How does a binder hold a surface that is greasy in one place and acidic in the next? That is the problem posed by this archaeal toxin of the RelE/ParE family. One edge offers a β-strand whose backbone can pair with another strand, acidic side chains sit close by, and a helix near the chain's end adds an oily patch. A binder has to satisfy all three at once.

The target chain reads: MPFEIIETETFAKRFESLDKREQAWVRKTVTKLAGNPFTGKPLHFEWFREKKFEDKRLYYLIYPELRKVLIAAFGDKKGQQRIIDTIIRNLDAYKTLAGMIQ

The starting binder, a nanobody, reads: QVQLVESGGGLVQPGGSLRLSCAASGSIYPSYPMGWYRQAPGKQRELVAHITSSGTAKYADSVKGRFTISRDNAKNTVYLQMNSLKPEDTAVYYCNEIQLRPSILAPGIITASISWGQGTQVTVSS

Co-folded model of the target and the binder:
């Protein structure tokens, strides 16, 4: 049974600003993550992972008990630490968001 | 664009009661999940209670048996009845609503956002 994919509004706005090649890759990758979200590289936690596209990364969270994946960010490698720090600061909010969706 | 307006906060003695209200306007669906969070100075914002559109409620352990969340879907309003208040309940209380819409990524993917109110102060002190 595939994982349900949720994205944040912040990521949705970022996605709209991406070029067509980046958008196509994101669409394909997110679809594959619904089937198996554990294929990405783990970061701080086994449920916090990234997928690489050239010099950029897609960052996402896995909630196995809910069978949900939350797409949190997309950005280049030079901004990676800032993106990771922002996601870490928002972990409780993201968990609440994932848990409140019916 | 959703706007959330909290009311009902104030100063109360230990053992007292308060009833918070939060009215949502501009929501596309009056059935979006709503909840209450609180933040004390120097602490992270924490869940107090949330309620689904069907009326299923969940509570933080620290408030179970003392607080009750309810909603009026016709008015898109959520309430938090707070009884047996303790000094540790002192915080700014924030209402939220989770909005859901279809993503442009692919069919079946959901874009979710949290709208927050400005907060209402609850102070429990003798």
């Amino acid at each position: 049974m595939p994982f349900e994919i949720i994205e944040t509004e912040t990521f949705a706005k970022r996605f709209e600003s991406l070029d067509k090649r980046e958008q196509a890759w994101v669409r394909k990758t997110v679809t594959k993550l619904a089937g198996n979200p554990f294929t990405g590289k783990p970061l701080h936690f086994e449920w916090f992972r990234e997928k690489k596209f050239e010099d950029k990364r897609l960052y996402y969270l896995i909630y196995p008990e809910l069978r949900k994946v939350l797409i949190a960010a997309f950005g280049d490698k030079k901004g990676q630490q800032r993106i990771i720090d922002t996601i870490i600061r928002n972990l409780d909010a993201y968990k609440t968001l994932a848990g409140m969706i019916q | 664009q959703v706007q959330l307006v909290e009311s009902g906060g104030g100063l109360v003695q230990p053992g007292g009661s308060l009833r918070l209200s939060c009215a949502a306007s501009g929501s596309i669906y009056p059935s979006y999940p709503m909840g209450w969070y609180r933040q004390a100075p120097g602490k992270q914002r924490e869940l107090v209670a949330h309620i689904t559109s069907s009326g299923t409620a969940k509570y933080a352990d620290s408030v179970k048996g003392r607080f009750t969340i309810s909603r009026d879907n016709a008015k898109n309003t959520v309430y938090l009845q707070m009884n047996s208040l303790k000094p540790e309940d002192t915080a700014v209380y924030y209402c939220n609503e989770i909005q859901l819409r279809p993503s442009i990524l692919a069919p079946g993917i959901i874009t979710a956002s949290i709208s927050w109110g400005q907060g209402t102060q609850v102070t429990v002190s003798s």

Residues are numbered sequentially along each chain shown, not by an antibody scheme. Every structure and outcome here is computed, not measured: it is what a structure prediction model expects, and real binding may differ.

What does the starting nanobody use? Mostly its long CDR3. Ile110 and Ala112 pair backbone to backbone with the target's strand around Glu7, Thr111 hydrogen-bonds to Glu7, and Arg101 forms a salt bridge with Glu9. Ile104 and Leu105 reach the target's Phe15, while Ile98 and Ile114 cover Leu97 on the terminal helix. This nanobody is the first current lead.

## Ser54, Arg101 and Ile114

Would Ser54→Glu in CDR2, together with Arg101→Val and Ile114→Ala in CDR3, be a gain or a loss for binding to the target?

A loss, by prediction, and the current lead stays. Position 54 has no steady contact before or after. Arg101 gives up its salt bridge with the target's Glu9, and Ile114 gives up its packing on Leu97. Valine has no charge to offer an acid, and alanine is small for a greasy contact, so both changes may contribute; the mutant cannot say which matters more.

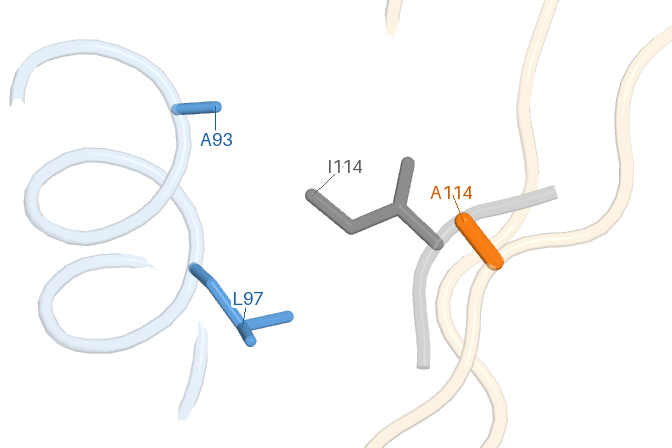
Ile114→Ala near the target's Ala93 and Leu97, with the old side chain in gray, the new one in orange and the target's residues in blue. Only one of the repeated predictions is pictured each time, with dashes for its possible hydrogen bonds; the discussion ignores those that don't recur across predictions.

## Tyr29, Thr56 and Ile98

Would you be able to tell me whether Tyr29→Trp in CDR1, Thr56→Ser in CDR2 and Ile98→Leu in CDR3 damage the interface between this binder and the target?

No, the trio likely benefits binding, and this mutant becomes the current lead. Trp29 and Ser56 touch nothing steadily, as before. Residue 98 stays greasy but moves its packing from Leu97 and Met100 to Met100 and Ile101. Nearby, Asn96 now packs on Met100 and Ile114 on Thr96. Leucine seems to suit this oily patch, though the three mutations are not separated.

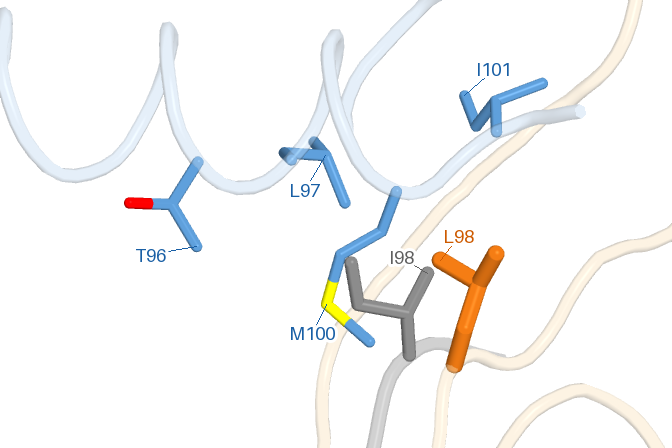
Ile98→Leu beside the target's Thr96, Leu97, Met100 and Ile101.

## Leu100, Thr111 and Ile114

Say whether three CDR3 mutations, Leu100→Phe, Thr111→Ser and Ile114→Met, hurt or help the binder's binding to the target.

Neither: the prediction is about level, and the current lead stays. Phe100 still packs on Ile101, and Ser111 keeps the hydrogen bond to Glu7 but no longer packs on Glu9. Met114 leaves Thr96, Leu97 and Met100 for Ala93 and Tyr94. Serine shares threonine's hydroxyl, which probably explains why the bond to Glu7 survives.

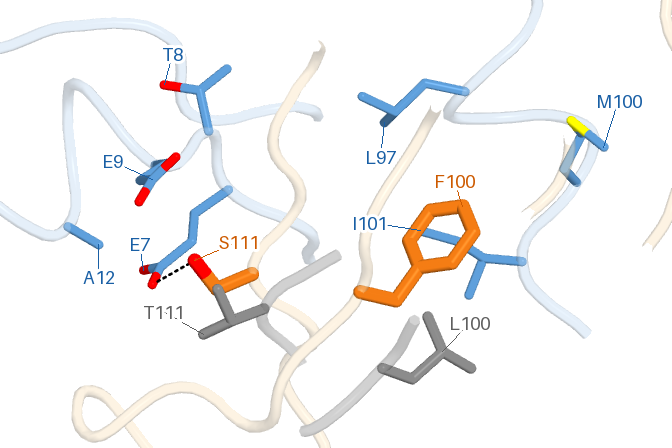
Leu100→Phe and Thr111→Ser, with target residues including Glu7, Glu9, Met100 and Ile101.

## Pro33, Leu100 and Ile104

Which direction does binding move with Pro33→Ala in CDR1 plus Leu100→Ile and Ile104→Leu in CDR3?

Upward, the model expects, and this mutant becomes the current lead. Ala33 makes only a slight contact with Met100, where proline had none, and Ile100 loses its hold on Ile101. Leu104 keeps Phe15 and adds Glu16, while its backbone still hydrogen-bonds to Arg27. Elsewhere, Tyr32 now packs on Ile101 and its side chain bonds to the backbone of Gln102. Leucine's greasy side chain is a natural partner for Phe15, but the credit belongs to the trio.

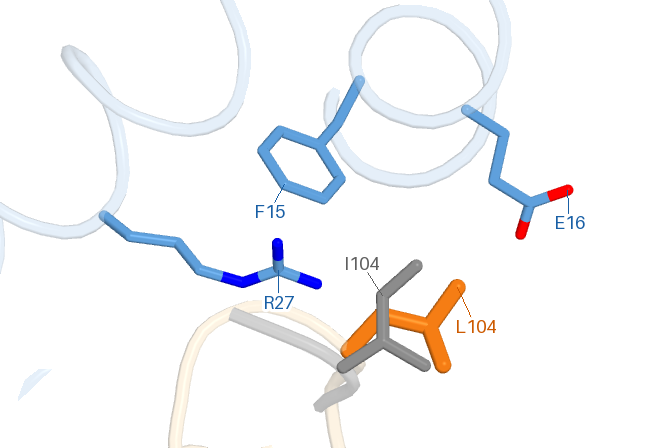
Ile104→Leu facing the target's Phe15, Glu16 and Arg27.

## Tyr32, Arg101 and Ile114

Does the mutant with Tyr32→Met in CDR1 and Arg101→Ile and Ile114→Phe in CDR3 outperform the current lead at binding?

No, it is predicted to underperform by a wide margin, and the current lead stays. Met32 still packs on Ile101 and adds Met100, but it loses the hydrogen bond to Gln102's backbone, which a methionine side chain is poorly suited to replace. Ile101 packs on Glu9 without any charge to pair with it. Phe114 swaps Thr96 and Met100 for Ala93 while keeping Leu97. Extra greasy contact does not rescue this combination.

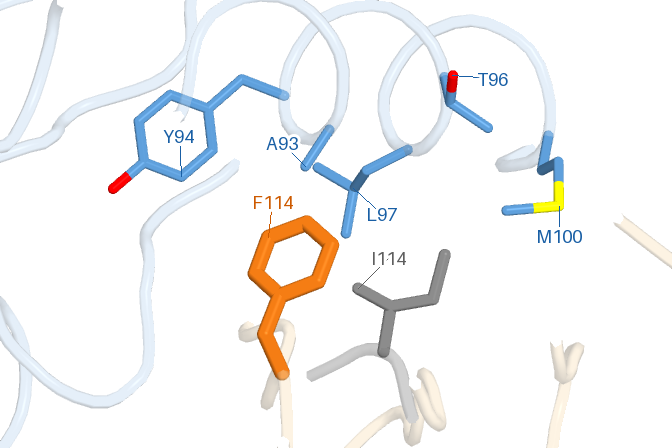
Ile114→Phe among the target's Ala93, Tyr94, Thr96, Leu97 and Met100.

## Ala33, Thr52 and Thr111

Would Ala33→Asn in CDR1, Thr52→Ala in CDR2 and Thr111→Asn in CDR3 be a gain or a loss for binding to the target?

A loss, and a large one by prediction; the current lead stays. Asn33 packs more firmly on Met100, yet it sets a polar group against a greasy side chain. Ala52 drops the packing on Gln102. Asn111 keeps its bond to Glu7 but loses contact with Glu9. The polar mismatch at position 33 may be part of the cost, though nothing here isolates it.

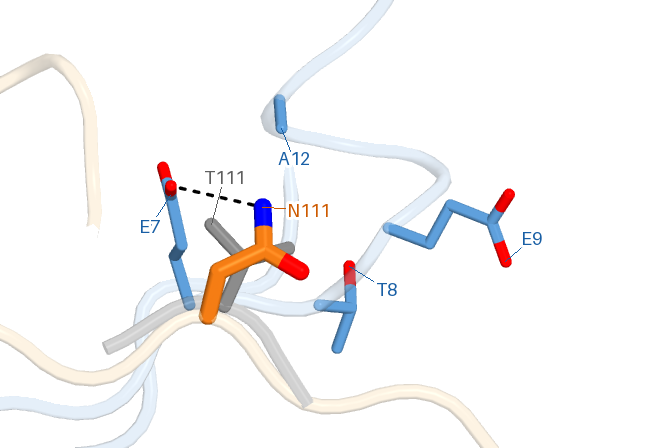
Thr111→Asn near the target's Glu7, Thr8, Glu9 and Ala12.

## Tyr32, Lys58 and Leu104

Would you be able to tell me whether Tyr32→Phe in CDR1, Lys58→His in CDR2 and Leu104→His in CDR3 damage the interface between this binder and the target?

Yes, binding likely suffers, and the current lead stays. Phe32 keeps an aromatic ring against Ile101 and gains Met100, but without tyrosine's hydroxyl the bond to Gln102 goes. Position 58 is silent both ways. His104 trades packing on Phe15 and Glu16 for a hydrogen bond to Glu16, and its backbone bond to Arg27 remains. A polar ring is probably a poor substitute for leucine beside Phe15.

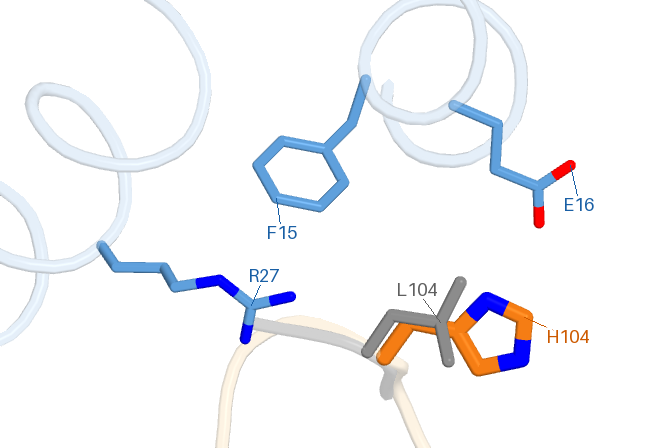
Leu104→His facing the target's Phe15, Glu16 and Arg27.

## Tyr32, Ser113 and Ile114

Say whether Tyr32→Phe in CDR1, with Ser113→Ala and Ile114→Phe in CDR3, hurts or helps the binder's binding to the target.

It hurts, according to the model, and the current lead stays. Phe32 again loses the hydrogen bond to Gln102's backbone. Ala113 packs on Glu9, where serine had only slight contacts with Glu9 and Leu97. Phe114 keeps Leu97 and Met100 and exchanges Thr96 for Ala93. Contact is largely maintained at 114, so the lost hydroxyl at 32 is one plausible reason among several.

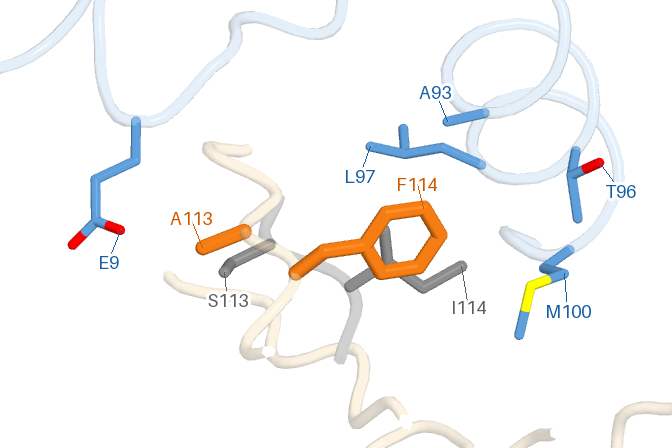
Ser113→Ala and Ile114→Phe, with the target's Glu9, Ala93, Thr96, Leu97 and Met100.

## Tyr32, Ser103 and Leu104

Which direction does binding move with Tyr32→Leu in CDR1 and Ser103→Thr and Leu104→Phe in CDR3?

Sharply downward, in the model's view, and the current lead stays. Leu32 keeps only a slight contact with Ile101. Thr103 loses both the hydrogen bond to and the packing on Glu7, even though it still carries a hydroxyl. Phe104 retains its backbone bond to Arg27 but no longer packs on Phe15 or Glu16. The whole binder also shifts on the target, so the damage cannot be pinned to one side chain; phenylalanine's greater bulk may play a part.

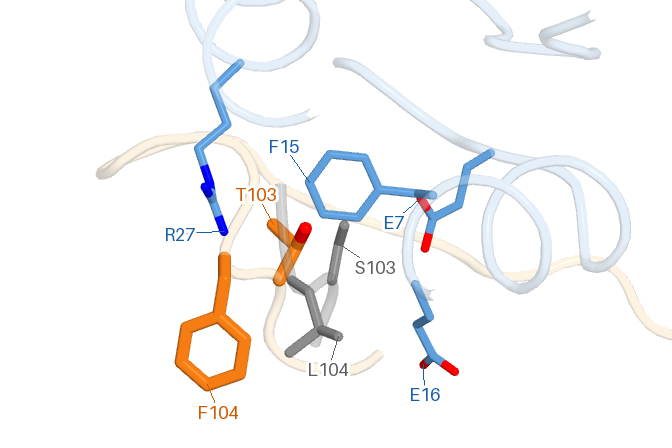
Ser103→Thr and Leu104→Phe near the target's Glu7, Phe15, Glu16 and Arg27.

## Ile28, Gln99 and Ala106

Does the mutant with Ile28→Thr in CDR1 and Gln99→Thr and Ala106→Gly in CDR3 outperform the current lead at binding?

No, the two are predicted to perform about alike, and the current lead stays. None of the three positions has a steady target contact before or after. The one recorded change is at Leu105, whose backbone loses its hydrogen bond to Arg27. Side chains that do not meet the target probably have little direct say in binding.

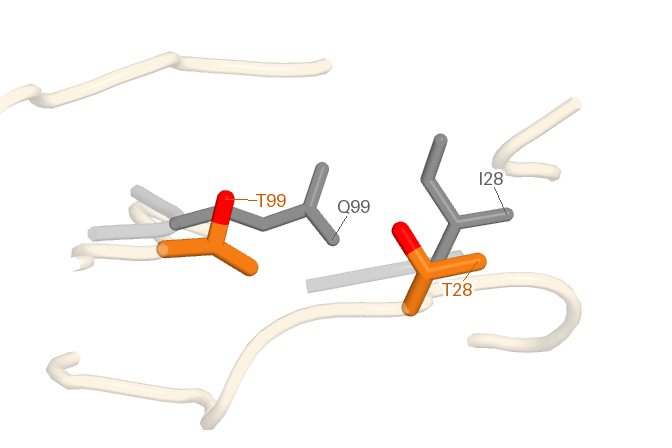
Ile28→Thr and Gln99→Thr, with no target residue close enough to be drawn.

## Leu98, Arg101 and Ser103

Would three CDR3 mutations, Leu98→Met, Arg101→Lys and Ser103→Gly, be a gain or a loss for binding to the target?

Neither one, by prediction; binding stays about level and so does the current lead. Met98 packs on Ala93, Thr96, Leu97 and Met100, giving up Ile101. Lys101 forms a salt bridge with Glu9, where arginine has only a slight contact. Gly103 has no side chain to bond with Glu7 and keeps just a trace of contact. The new charge pair may offset that loss.

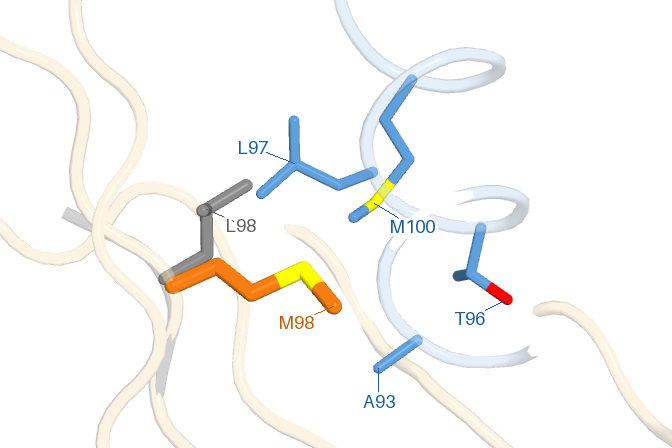
Leu98→Met beside the target's Ala93, Thr96, Leu97 and Met100, with the old binder laid onto the new pose.

## Ala33

Would you be able to tell me whether Ala33→Gly in CDR1, on its own, damages the interface between this binder and the target?

Yes, binding likely suffers, and the current lead stays. Alanine's slight contact with Met100 disappears, since glycine has no side chain to offer. Around it, Asn96 stops packing on Met100, and Thr52 and Ser56 lose Gln102. With a single mutation, the predicted loss belongs to this position: even one methyl group seems worth keeping.

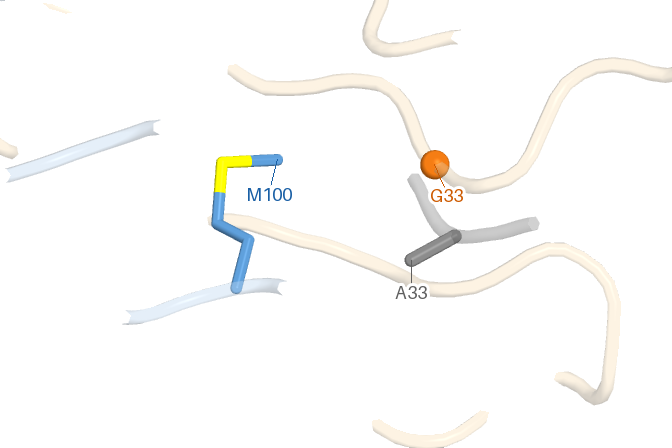
Ala33→Gly near the target's Met100.

## Ile114

Say whether Ile114→Leu in CDR3, on its own, hurts or helps the binder's binding to the target.

It helps, the model predicts, and this mutant becomes the current lead. Leucine packs on Thr96, Leu97 and Met100, exactly as isoleucine does. The two side chains are equally greasy and the same size, differing only in shape, so the listed contacts do not explain the gain. The credit is clear even though the cause is not.

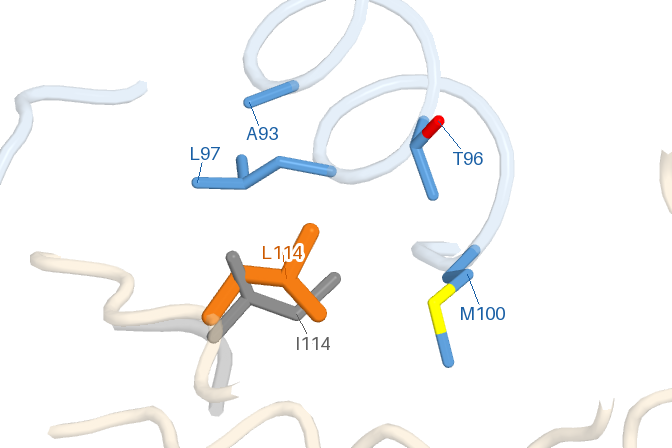
Ile114→Leu among the target's Ala93, Thr96, Leu97 and Met100.

## Thr52, Asn96 and Leu114

Which direction does binding move with Thr52→Asn in CDR2 and Asn96→Met and Leu114→Val in CDR3?

Downward, by prediction, and the current lead stays. Asn52 loses a slight contact with Gln102. Met96 packs on Met100 just as asparagine does. Val114 holds Leu97 but lets go of Thr96 and Met100, and the framework's Trp116 also leaves Thr96. Valine is smaller than leucine, which probably accounts for the thinner coverage.

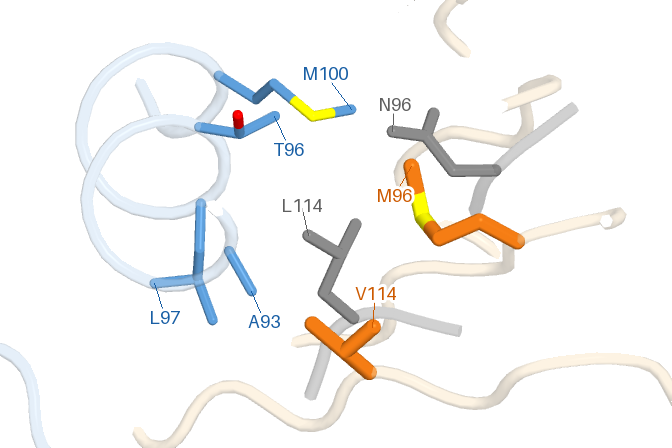
Asn96→Met and Leu114→Val near the target's Ala93, Thr96, Leu97 and Met100.

## Leu98, Thr111 and Ala112

Does the mutant with three CDR3 mutations, Leu98→Met, Thr111→Ala and Ala112→Tyr, outperform the current lead at binding?

No, it is expected to underperform badly, and the current lead stays. Met98 keeps Leu97 and Met100 but loses Ile101. Ala111 cannot make threonine's side-chain hydrogen bond to Glu7. Tyr112 packs on Ile6, Leu97 and Ile101, yet the backbone pairing with Glu7 and Glu9 is gone. Tyrosine's bulk may be hard to fit where alanine lies against the strand.

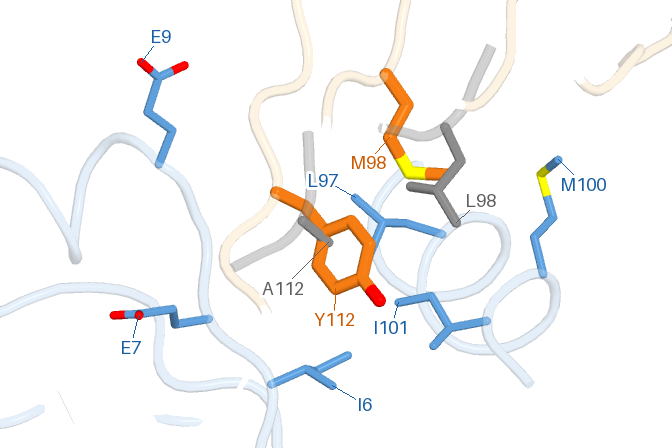
Leu98→Met and Ala112→Tyr, with target residues including Ile6, Glu7, Glu9, Leu97 and Met100.

## His50, Leu105 and Ile110

Would His50→Ser in CDR2, with Leu105→Tyr and Ile110→Lys in CDR3, be a gain or a loss for binding to the target?

A loss, the model suggests, and the current lead stays. Ser50 no longer reaches Met100. Tyr105 keeps Phe15 and the backbone bond to Arg27 but loses Glu7 and Phe11. Lys110 gains a salt bridge with Glu4 and keeps its strand pairing, while giving up Ile101. Opposite charges attract, but here the new pair does not appear to repay what the mutant loses overall.

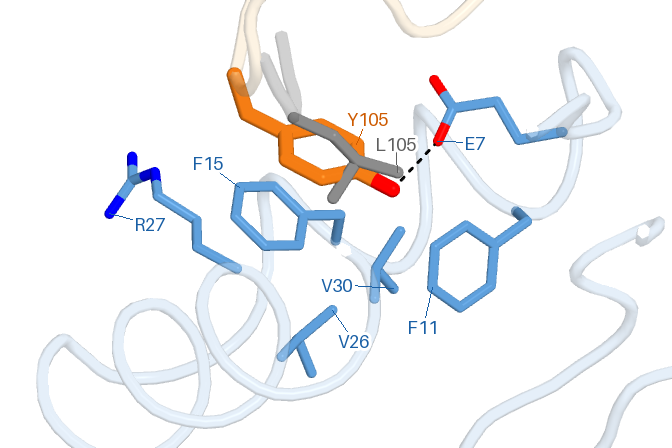
Leu105→Tyr near the target's Glu7, Phe11, Phe15, Val26, Arg27 and Val30.

## The best design

Which design finishes ahead? The Ile114→Leu mutant, predicted to bind far better than the starting nanobody. It carries Trp29, Ala33, Ser56, Leu98, Ile100, Leu104 and Leu114, and the model is confident of its interface.

The final binder reads: QVQLVESGGGLVQPGGSLRLSCAASGSIWPSYAMGWYRQAPGKQRELVAHITSSGSAKYADSVKGRFTISRDNAKNTVYLQMNSLKPEDTAVYYCNELQIRPSLLAPGIITASLSWGQGTQVTVSS

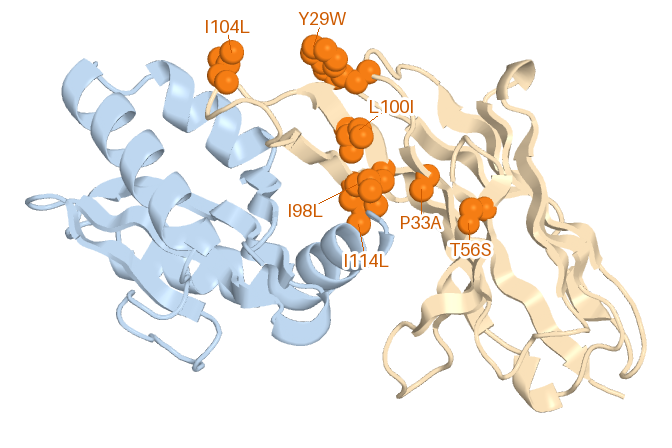
The whole final complex, with the target in pale blue, the binder in pale orange and the side chains that differ from the start as orange spheres.

## What this target wants

What do the predictions favor in a binder for this toxin? First, greasy side chains of the right size. Leucine at 114 is the clearest case, tested alone: methionine there comes out level in a group, while alanine, valine and phenylalanine appear only in losing mutants. Leucine also looks good at 98 and 104, with histidine and phenylalanine at 104 both in losing groups. Leu105 is best left alone, on the evidence of one grouped mutant.

Second, an undisturbed strand. Small Ala112 pairs with Glu7 and Glu9, and Thr111 bonds to Glu7. Serine is tolerated at 111, whereas asparagine and alanine fall in heavily losing groups. The bond from Ser103 to Glu7 looks less essential, since glycine there sits in a level mutant.

Third, care at the edges. Alanine at 33 is favored over glycine, and asparagine there also sits in a losing group. Tyrosine at 32 can both pack and hydrogen-bond, and every replacement tried falls in a losing mutant. A basic residue at 101 suits Glu9; lysine is tolerated, while valine and isoleucine come with losses.

What should be avoided? Polar groups against the oily helix, bulk against the strand, and the assumption that one new salt bridge or a few more contacts must mean tighter binding.